How does a binder hold a surface where oily side chains sit among charged ones? It must displace water from the nonpolar parts while leaving each polar group either solvated or paired. Our target, a type II toxin-antitoxin system PemK/MazF family toxin from Silvanigrellales, offers such a mixture across strands, loops and helix. Our binder is a 118-residue nanobody.

Target sequence: MKQWEIWKMNLDMDMESQTEIQMSEENFDFNYCIIITGQSFLDAFHAPTILPISTNFRESYSVVSIEESKSVGLFCESFIICDQILTVQKDVFIKKIGIVPEHLRSKIQNKIFNYLNE

Starting binder sequence: EVQLVESGGGVVQPGGSLRLSCAASGFTFSYSAMAWYRQAAGIERELIASIAGTGRANYVDSVKGRFTISRDNSENTMYLQMNSLRAEDTGLYYCARIVGPFSDRVYWGQGTLVTVSS

Modelled complex:
Amino acid sequence: MKQWEIWKMNLDMDMESQTEIQMSEENFDFNYCIIITGQSFLDAFHAPTILPISTNFRESYSVVSIEESKSVGLFCESFIICDQILTVQKDVFIKKIGIVPEHLRSKIQNKIFNYLNE
Amino acid sequence: EVQLVESGGGVVQPGGSLRLSCAASGFTFSYSAMAWYRQAAGIERELIASIAGTGRANYVDSVKGRFTISRDNSENTMYLQMNSLRAEDTGLYYCARIVGPFSDRVYWGQGTLVTVSS
């Protein structure tokens, strides 16, 4: 697992919890994430901190757009939601999908910084 | 409930034009990524164009320069303007709502038939 990887995840929603997710359609395009935890902390087995990635655009989100790309594995333009900062257990990660393009990484870091500071 | 209703299909000669419409209801249209798929006889549905909530459009190579996808968020309607139609464009055209960035969840309309013949 490396910083800036894109992963499919299950937010520790076992088979019974999946039913709850299905009942709230508009809120649950968060089965995918990017890893933002620094590599030295990941190598020291810290729980990963992630941002969700979604096809849903809302102006209220602090977001970075990411274009569709076979190299990233994205079907269509998607949005990294930089104000939805989550730390999760490593066992929620199912499959590596790709990696965030280098040119977006500082934009993402700046969006997180701006969300956390005045 | 999600409902997607396509219209505008018909019979047209090669080189002709058609405009397809998709009326959407049951979800927040302005946030959603939308797409057009087509299905020729004996072939799986194929993506031909997509449009993000931001209005950013993408096309497969076979339709680039001939087809234009667009959306009107105030009318909850997506469009496909098809120009310079060819016999190989014949098929069922489906409106689709994209729910995940990696095409693992897609809602479908019933399809509208486009026939390109002399």

All structures here are computed, and all outcomes are judged from their interfaces rather than measured. Numbering is sequential along each chain, not by an antibody scheme. Every mutation is in the binder, and each variant is built from the parent, the best design so far.

With aspartate in place of Tyr31 and glycine in place of Arg56, how does the binder compare with the starting design?

Result: It is predicted to bind worse, so the start remains the parent. CDR1 loses an aromatic ring and CDR2 a positive charge. Neither design can be placed reliably on the target, so contacts cannot explain the difference.

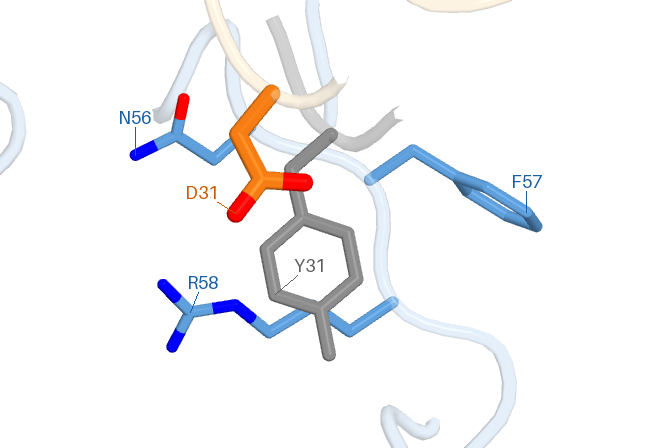
Aspartate (orange) in place of Tyr31 (gray), with target Asn56, Phe57 and Arg58 (blue). Each close-up shows one of several predicted models, with close polar atoms joined by dashes; only those that persist from model to model count as bonds in the text.

Does leucine in place of Val99 leave affinity intact?

Result: Predicted affinity actually increases, and this variant becomes the parent. The binder now settles into a definite position, with its CDR3 leucine just grazing target Asp29 and Thr55. The longer hydrophobic side chain may help seat the loop, though such light contacts explain little.

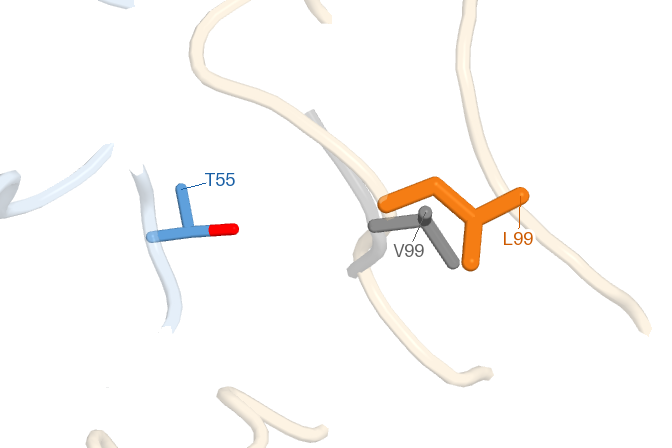
Leucine in place of Val99, with target Thr55.

Claim: lysine in place of Arg105 makes a better binder than the parent. Agree or disagree?

Result: Disagree; the prediction is about equal, and arginine stays. This CDR3 arginine forms a salt bridge with target Asp29, whereas lysine only brushes target Asn31. The bridge apparently contributes little.

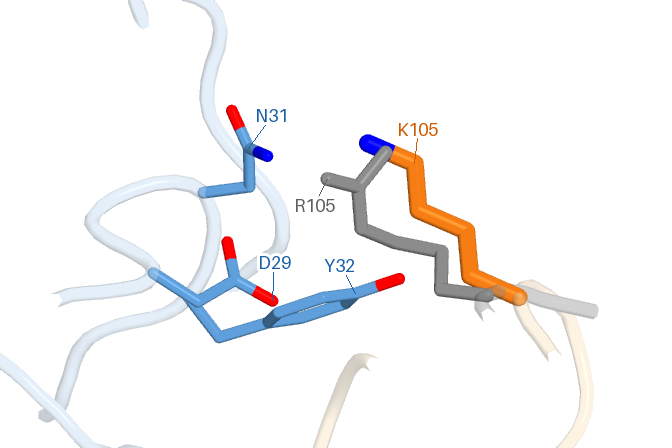
Lysine in place of Arg105, with target Asp29, Asn31 and Tyr32.

What does tyrosine in place of Ala33 do to affinity?

Result: It lowers predicted affinity sharply, and we keep alanine. The small CDR1 side chain lightly touches target Thr55; with tyrosine, the binder has no dependable placement. There is probably too little room for a ring.

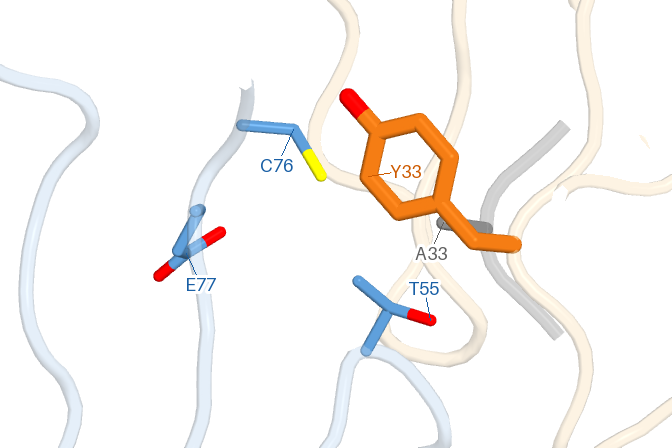
Tyrosine in place of Ala33, with target Thr55, Cys76 and Glu77.

How do glutamine in place of Ala33 and lysine in place of Arg105 change affinity?

Result: They are expected to lower it, so the parent stands. The light contact with target Thr55 and the bridge to target Asp29 give way to an uncertain complex. Because lysine alone changes little, suspicion falls on glutamine, again larger than alanine.

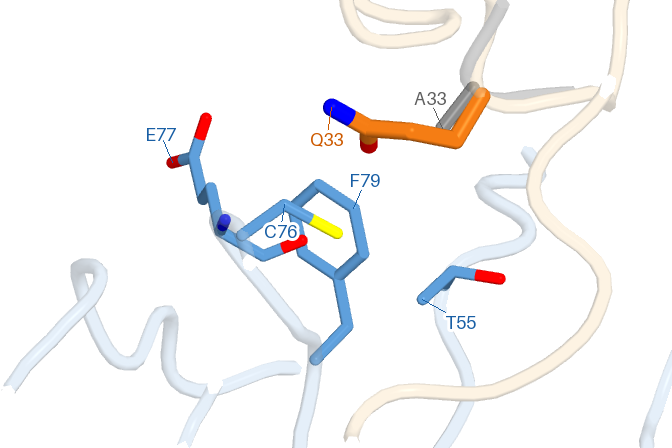
Glutamine in place of Ala33, with target Thr55, Cys76, Glu77 and Phe79.

With aspartate in place of Ile98 and methionine in place of Phe102, how does binding compare with the parent's?

Result: Modelled binding is worse, and neither mutation is kept. In the parent's CDR3, Ile98 rests against target Cys76, and Phe102 against target Tyr32 and Ile97. The variant finds no convincing position. Adding charge at a nonpolar contact or removing the ring could each be responsible.

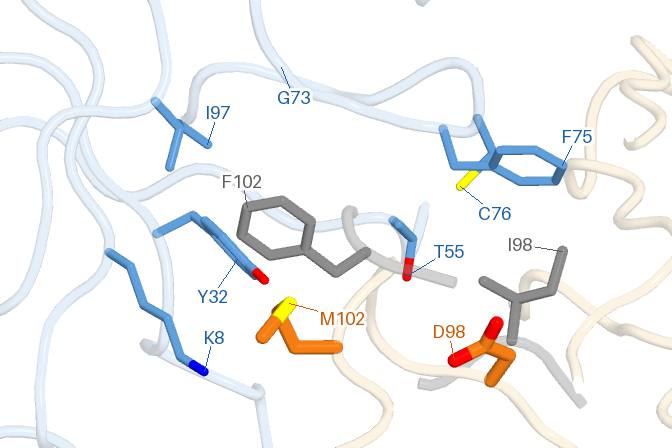
Aspartate in place of Ile98 and methionine in place of Phe102, with target Tyr32, Cys76 and Ile97.

Does phenylalanine in place of Ser103 leave affinity unchanged?

Result: No, predicted affinity rises greatly, giving us a new parent. Serine in CDR3 meets target Phe75, while the ring covers both Phe75 and Cys76, plausibly burying more of that nonpolar loop. Binder Thr28 also gains packing and a hydrogen bond with target Glu26, and binder Ala33 closes on target Thr55, although binder Pro101 loses a backbone hydrogen bond to target Phe75.

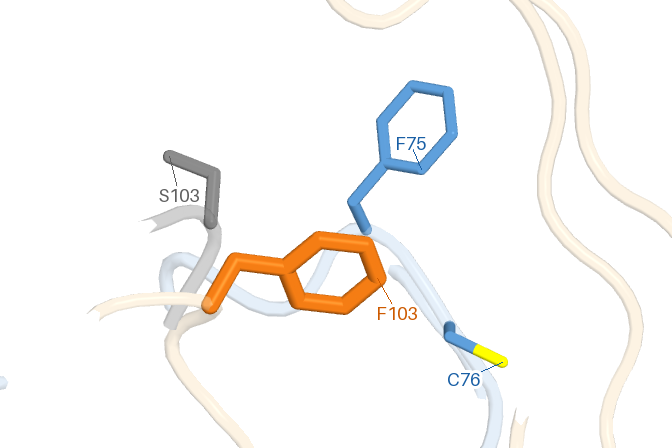
Phenylalanine in place of Ser103, with target Phe75 and Cys76.

Claim: isoleucine in place of Asp104 makes a better binder than the parent. Agree or disagree?

Result: Disagree; it is predicted to bind far worse, and aspartate stays. This CDR3 carboxylate forms a salt bridge with target Lys8, and both hydrogen-bonds to and lies against target Tyr32. Isoleucine can make neither polar interaction, which likely explains why the complex becomes uncertain.

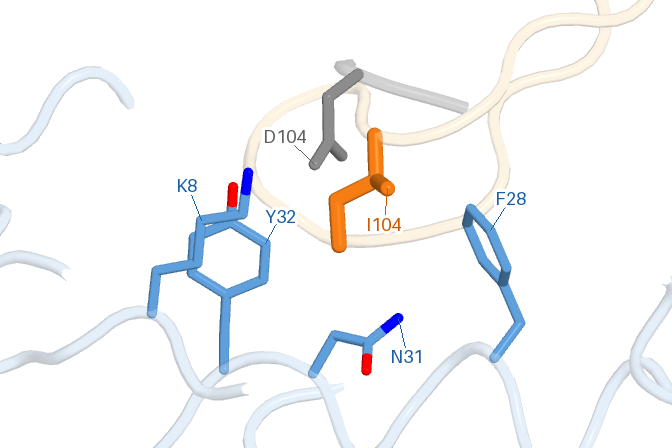
Isoleucine in place of Asp104, with target Lys8 and Tyr32.

What does phenylalanine in place of Pro101 do to affinity?

Result: It lowers computed affinity steeply, so we keep proline. The CDR3 proline nestles against target Tyr32, Ile53 and Thr55. Phenylalanine leaves Thr55 and additionally reaches target Ser54, Leu74, Ser78 and Ile97. But binder Thr28, Thr54 and Phe102 each lose some packing, and binder Asp104 approaches the like-charged target Asp29. The bulky ring seems to gain its contacts by displacing the rest of the interface.

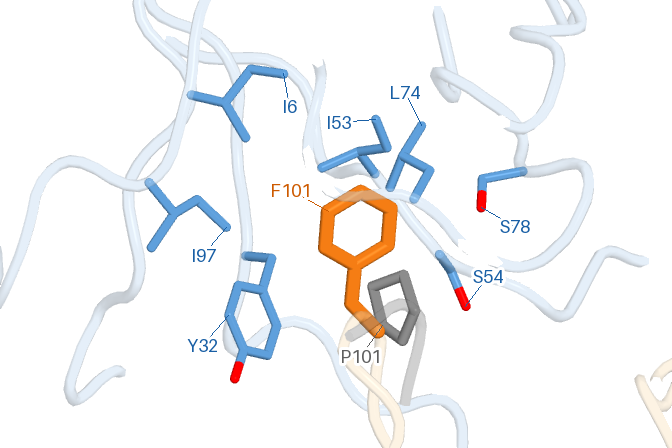
Phenylalanine in place of Pro101, with target Tyr32, Ile53, Leu74 and Ile97.

How do histidine in place of Asn58 and tyrosine in place of Phe102 change affinity?

Result: They are predicted to lower it, and both are set aside. In CDR2, histidine keeps asparagine's contact with target Glu68 but loses the packing against target Phe75 and the hydrogen bond to its backbone. Tyrosine preserves phenylalanine's packing and adds a hydrogen bond to the backbone of target Val72. Binder Thr28 and Thr54 lose packing too. A looser hold on Phe75 may matter, but this pair isolates neither mutation.

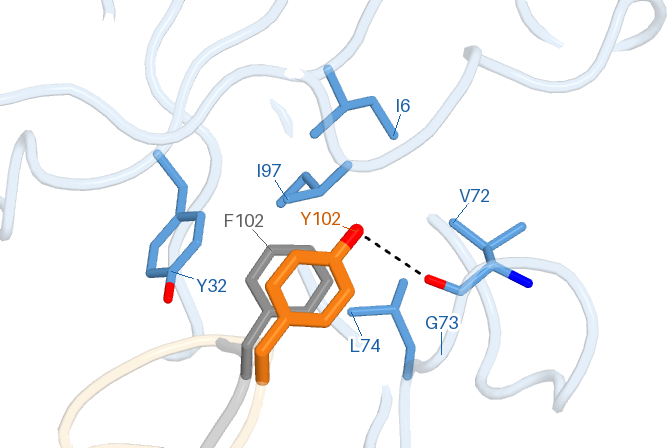
Tyrosine in place of Phe102, with target Ile6, Tyr32, Val72 and Leu74.

With methionine in place of Arg97, how does the binder compare with the parent?

Result: It is expected to bind worse, so arginine remains. This CDR3 arginine holds target Glu25 through packing, a salt bridge and a hydrogen bond to the backbone. Neutral methionine makes no lasting contact, and binder Thr28 and Thr54 lose contacts with target Glu26 and Glu77, respectively. Positive charge appears useful beside this acidic stretch.

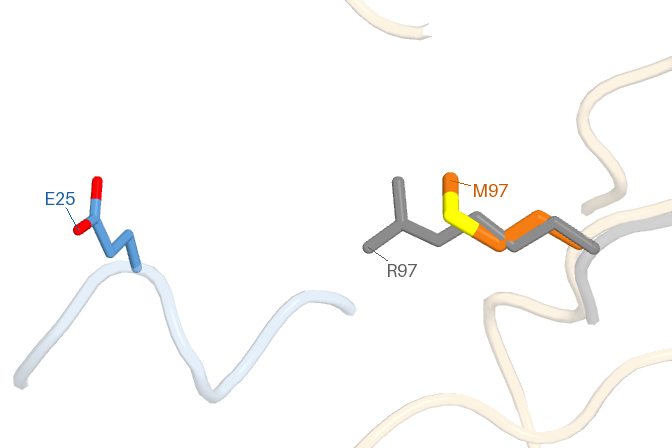
Methionine in place of Arg97, with target Glu25.

Does proline in place of Ala33 leave affinity intact?

Result: No, predicted affinity drops heavily, and alanine stays. Both residues sit against target Thr55, but binder Thr28 and Thr54 lose packing, and binder Arg97 loses its hydrogen bond to the backbone of target Glu25. Proline restricts the backbone and lacks an amide hydrogen, so it may distort CDR1 and its neighbors.

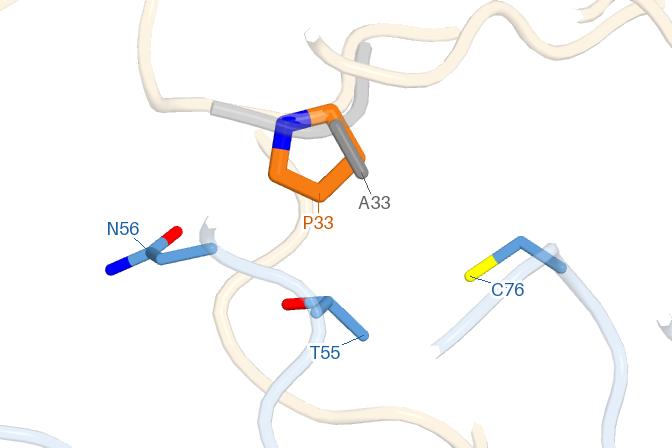
Proline in place of Ala33, with target Thr55, Asn56 and Cys76.

Claim: serine in place of Gly100 and tyrosine in place of Arg105 make a better binder than the parent. Agree or disagree?

Result: Agree, it is predicted to bind better, and both mutations enter the parent. Glycine skims target Asp29 and Thr55; serine skims target Phe28, Asn31, Tyr32 and Thr55. Tyrosine trades the Asp29 salt bridge for packing against target Phe28, which binder Leu99 now joins. Covering that helical aromatic residue may outweigh the contacts lost by binder Thr28 and Ala33, though neither mutation can take sole credit.

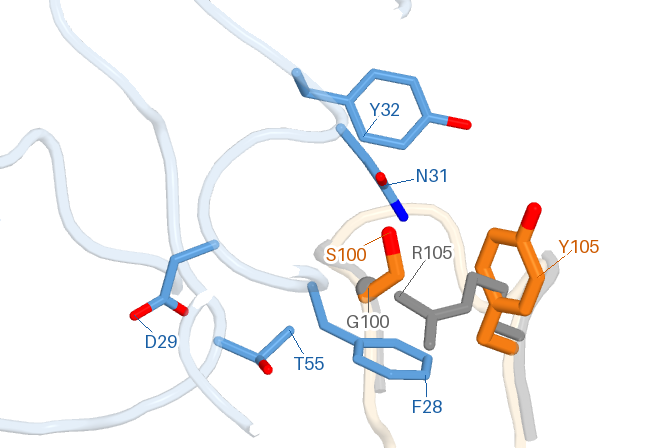
Serine in place of Gly100 and tyrosine in place of Arg105, with target Phe28, Asp29 and Thr55.

What does tyrosine in place of Asn58 do to affinity?

Result: Nothing meaningful; modelled affinity holds steady, and the parent is unchanged. Tyrosine still lies against target Glu68 and Phe75 but gives up the hydrogen bond to the Phe75 backbone. Binder Ser50 supplies one instead, while it and binder Val60 lose packing there. Binder Asp61 gains a salt bridge with target Lys70. Gains and losses seem to cancel.

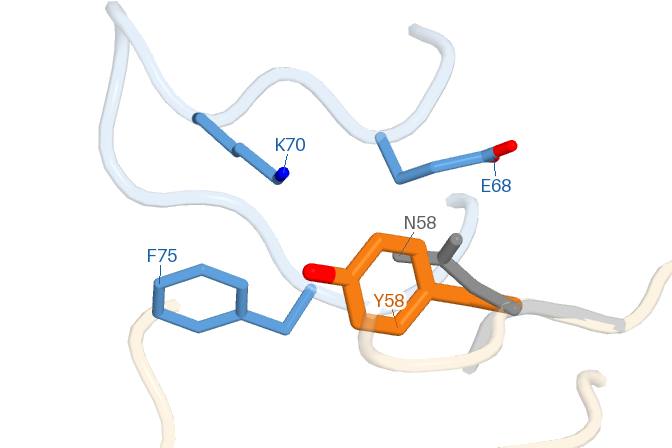
Tyrosine in place of Asn58, with target Glu68, Lys70 and Phe75.

How does arginine in place of Ala52 change affinity?

Result: It is predicted to lower it greatly, so alanine is retained. This CDR2 residue only just reaches target Cys76 and Glu77, and with arginine no reliable complex emerges. Despite the nearby negative charge, such a long side chain probably cannot fit.

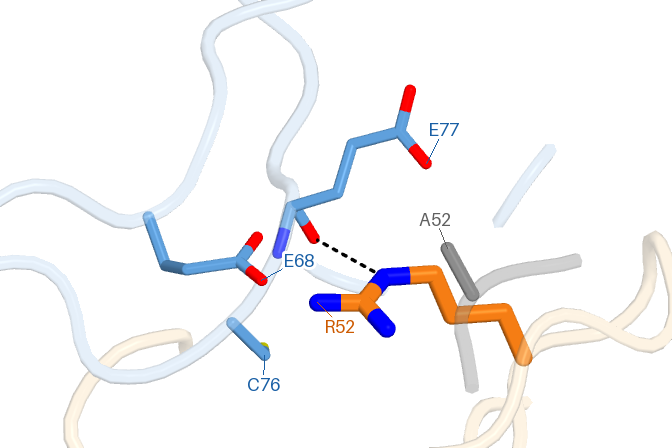
Arginine in place of Ala52, with target Glu68, Cys76 and Glu77.

With tyrosine in place of Asn58 and isoleucine in place of Tyr59, how does binding compare with the parent's?

Result: Computed binding is comparable, and neither is adopted. Again the hydrogen bond to target Phe75 passes to binder Ser50, while binder Ser50 and Val60 lose packing. Isoleucine drops Tyr59's faint touch on that same target residue, suggesting that this CDR2 contact matters little.

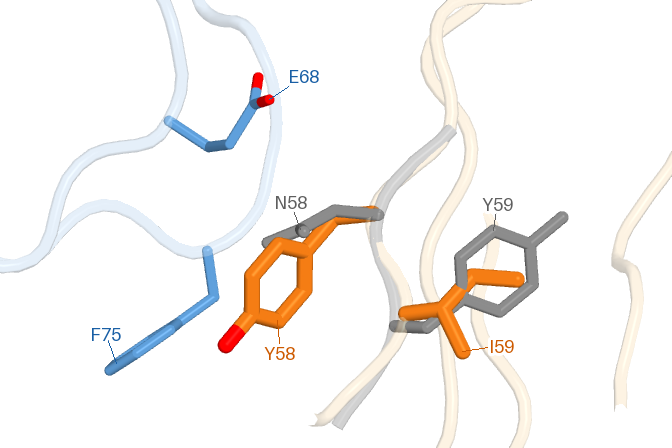
Tyrosine in place of Asn58 and isoleucine in place of Tyr59, with target Glu68 and Phe75.

Do leucine in place of Pro101 and tyrosine in place of Phe102 leave affinity intact?

Result: Yes, predicted affinity is intact, and we stay with the parent. Leucine keeps target Tyr32, Ile53 and Ser54, exchanging Thr55 for Leu74. Tyrosine loses target Ile6 but hydrogen-bonds to the backbone of target Val72, while binder Ile98 loses its backbone hydrogen bond to target Thr55. The pair seems tolerated, though one mutation could be offsetting the other.

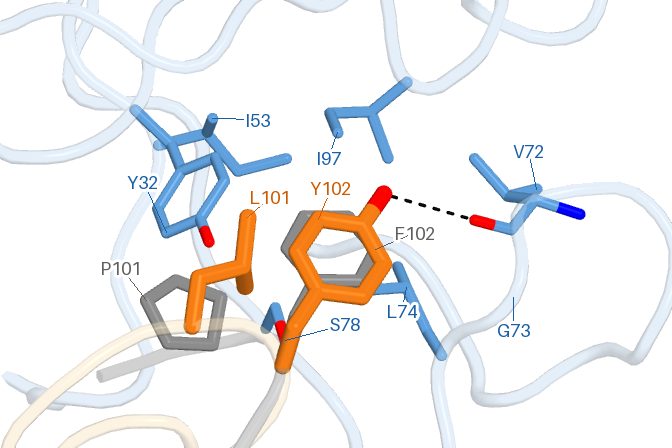
Leucine in place of Pro101 and tyrosine in place of Phe102, with target Tyr32, Ile53, Val72 and Leu74.

Claim: tyrosine in place of Pro101 makes a better binder than the parent. Agree or disagree?

Result: Disagree; it is predicted to bind far worse, and proline stays. Tyrosine keeps target Tyr32 and Ile53 but exchanges Ser54 and Thr55 for Ser78 and Ile97. Binder Ser50, Asn58 and Val60 all lose their packing against target Phe75. As with phenylalanine, an aromatic ring here seems to lever other contacts apart.

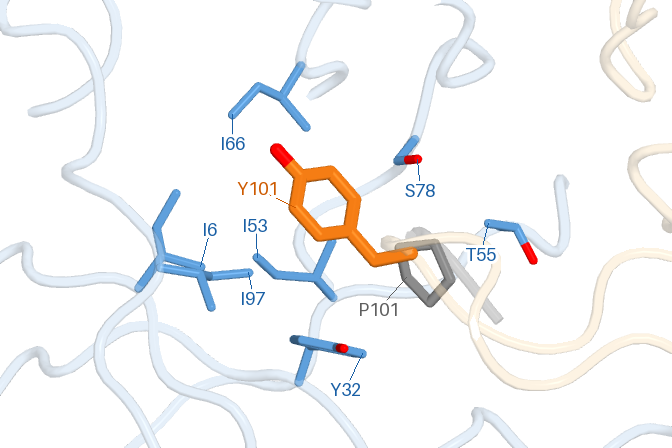
Tyrosine in place of Pro101, with target Tyr32, Ile53, Ser78 and Ile97.

The best design overall carries leucine in place of Val99, serine in place of Gly100, phenylalanine in place of Ser103 and tyrosine in place of Arg105. It is predicted to bind far better than the start, with a confidently modelled interface.

Final binder sequence: EVQLVESGGGVVQPGGSLRLSCAASGFTFSYSAMAWYRQAAGIERELIASIAGTGRANYVDSVKGRFTISRDNSENTMYLQMNSLRAEDTGLYYCARILSPFFDYVYWGQGTLVTVSS

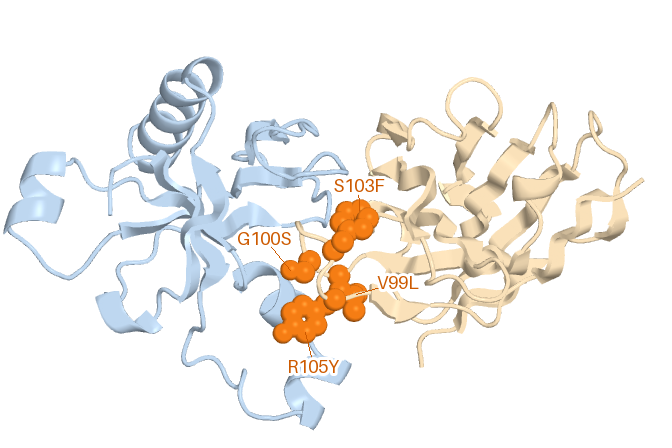
The final complex, target pale blue and binder pale orange, with side chains that differ from the start as orange spheres.

So what does this target want? The predictions favor a largely hydrophobic CDR3: Phe103 over target Phe75 and Cys76, an aromatic residue at 102 against target Tyr32, Leu74 and Ile97, and Leu99 with Tyr105 on target Phe28. At binder position 101 they favor proline, or possibly leucine, against target Tyr32 and Ile53.

Around that core they favor matched charges, with binder Asp104 facing target Lys8 and binder Arg97 facing target Glu25. The final model also pairs binder Arg56 with target Glu67 and Glu68, sets binder Tyr31 and Thr54 against target Phe57, and gathers binder Leu47, Ser50, Asn58 and Val60 around target Phe75.

In the binder, the predictions argue against bulk or proline at 33, arginine at 52, aromatic rings at 101, and nonpolar replacements for the charges at 97 and 104. A larger side chain appears to help only where the surrounding interface can accommodate it.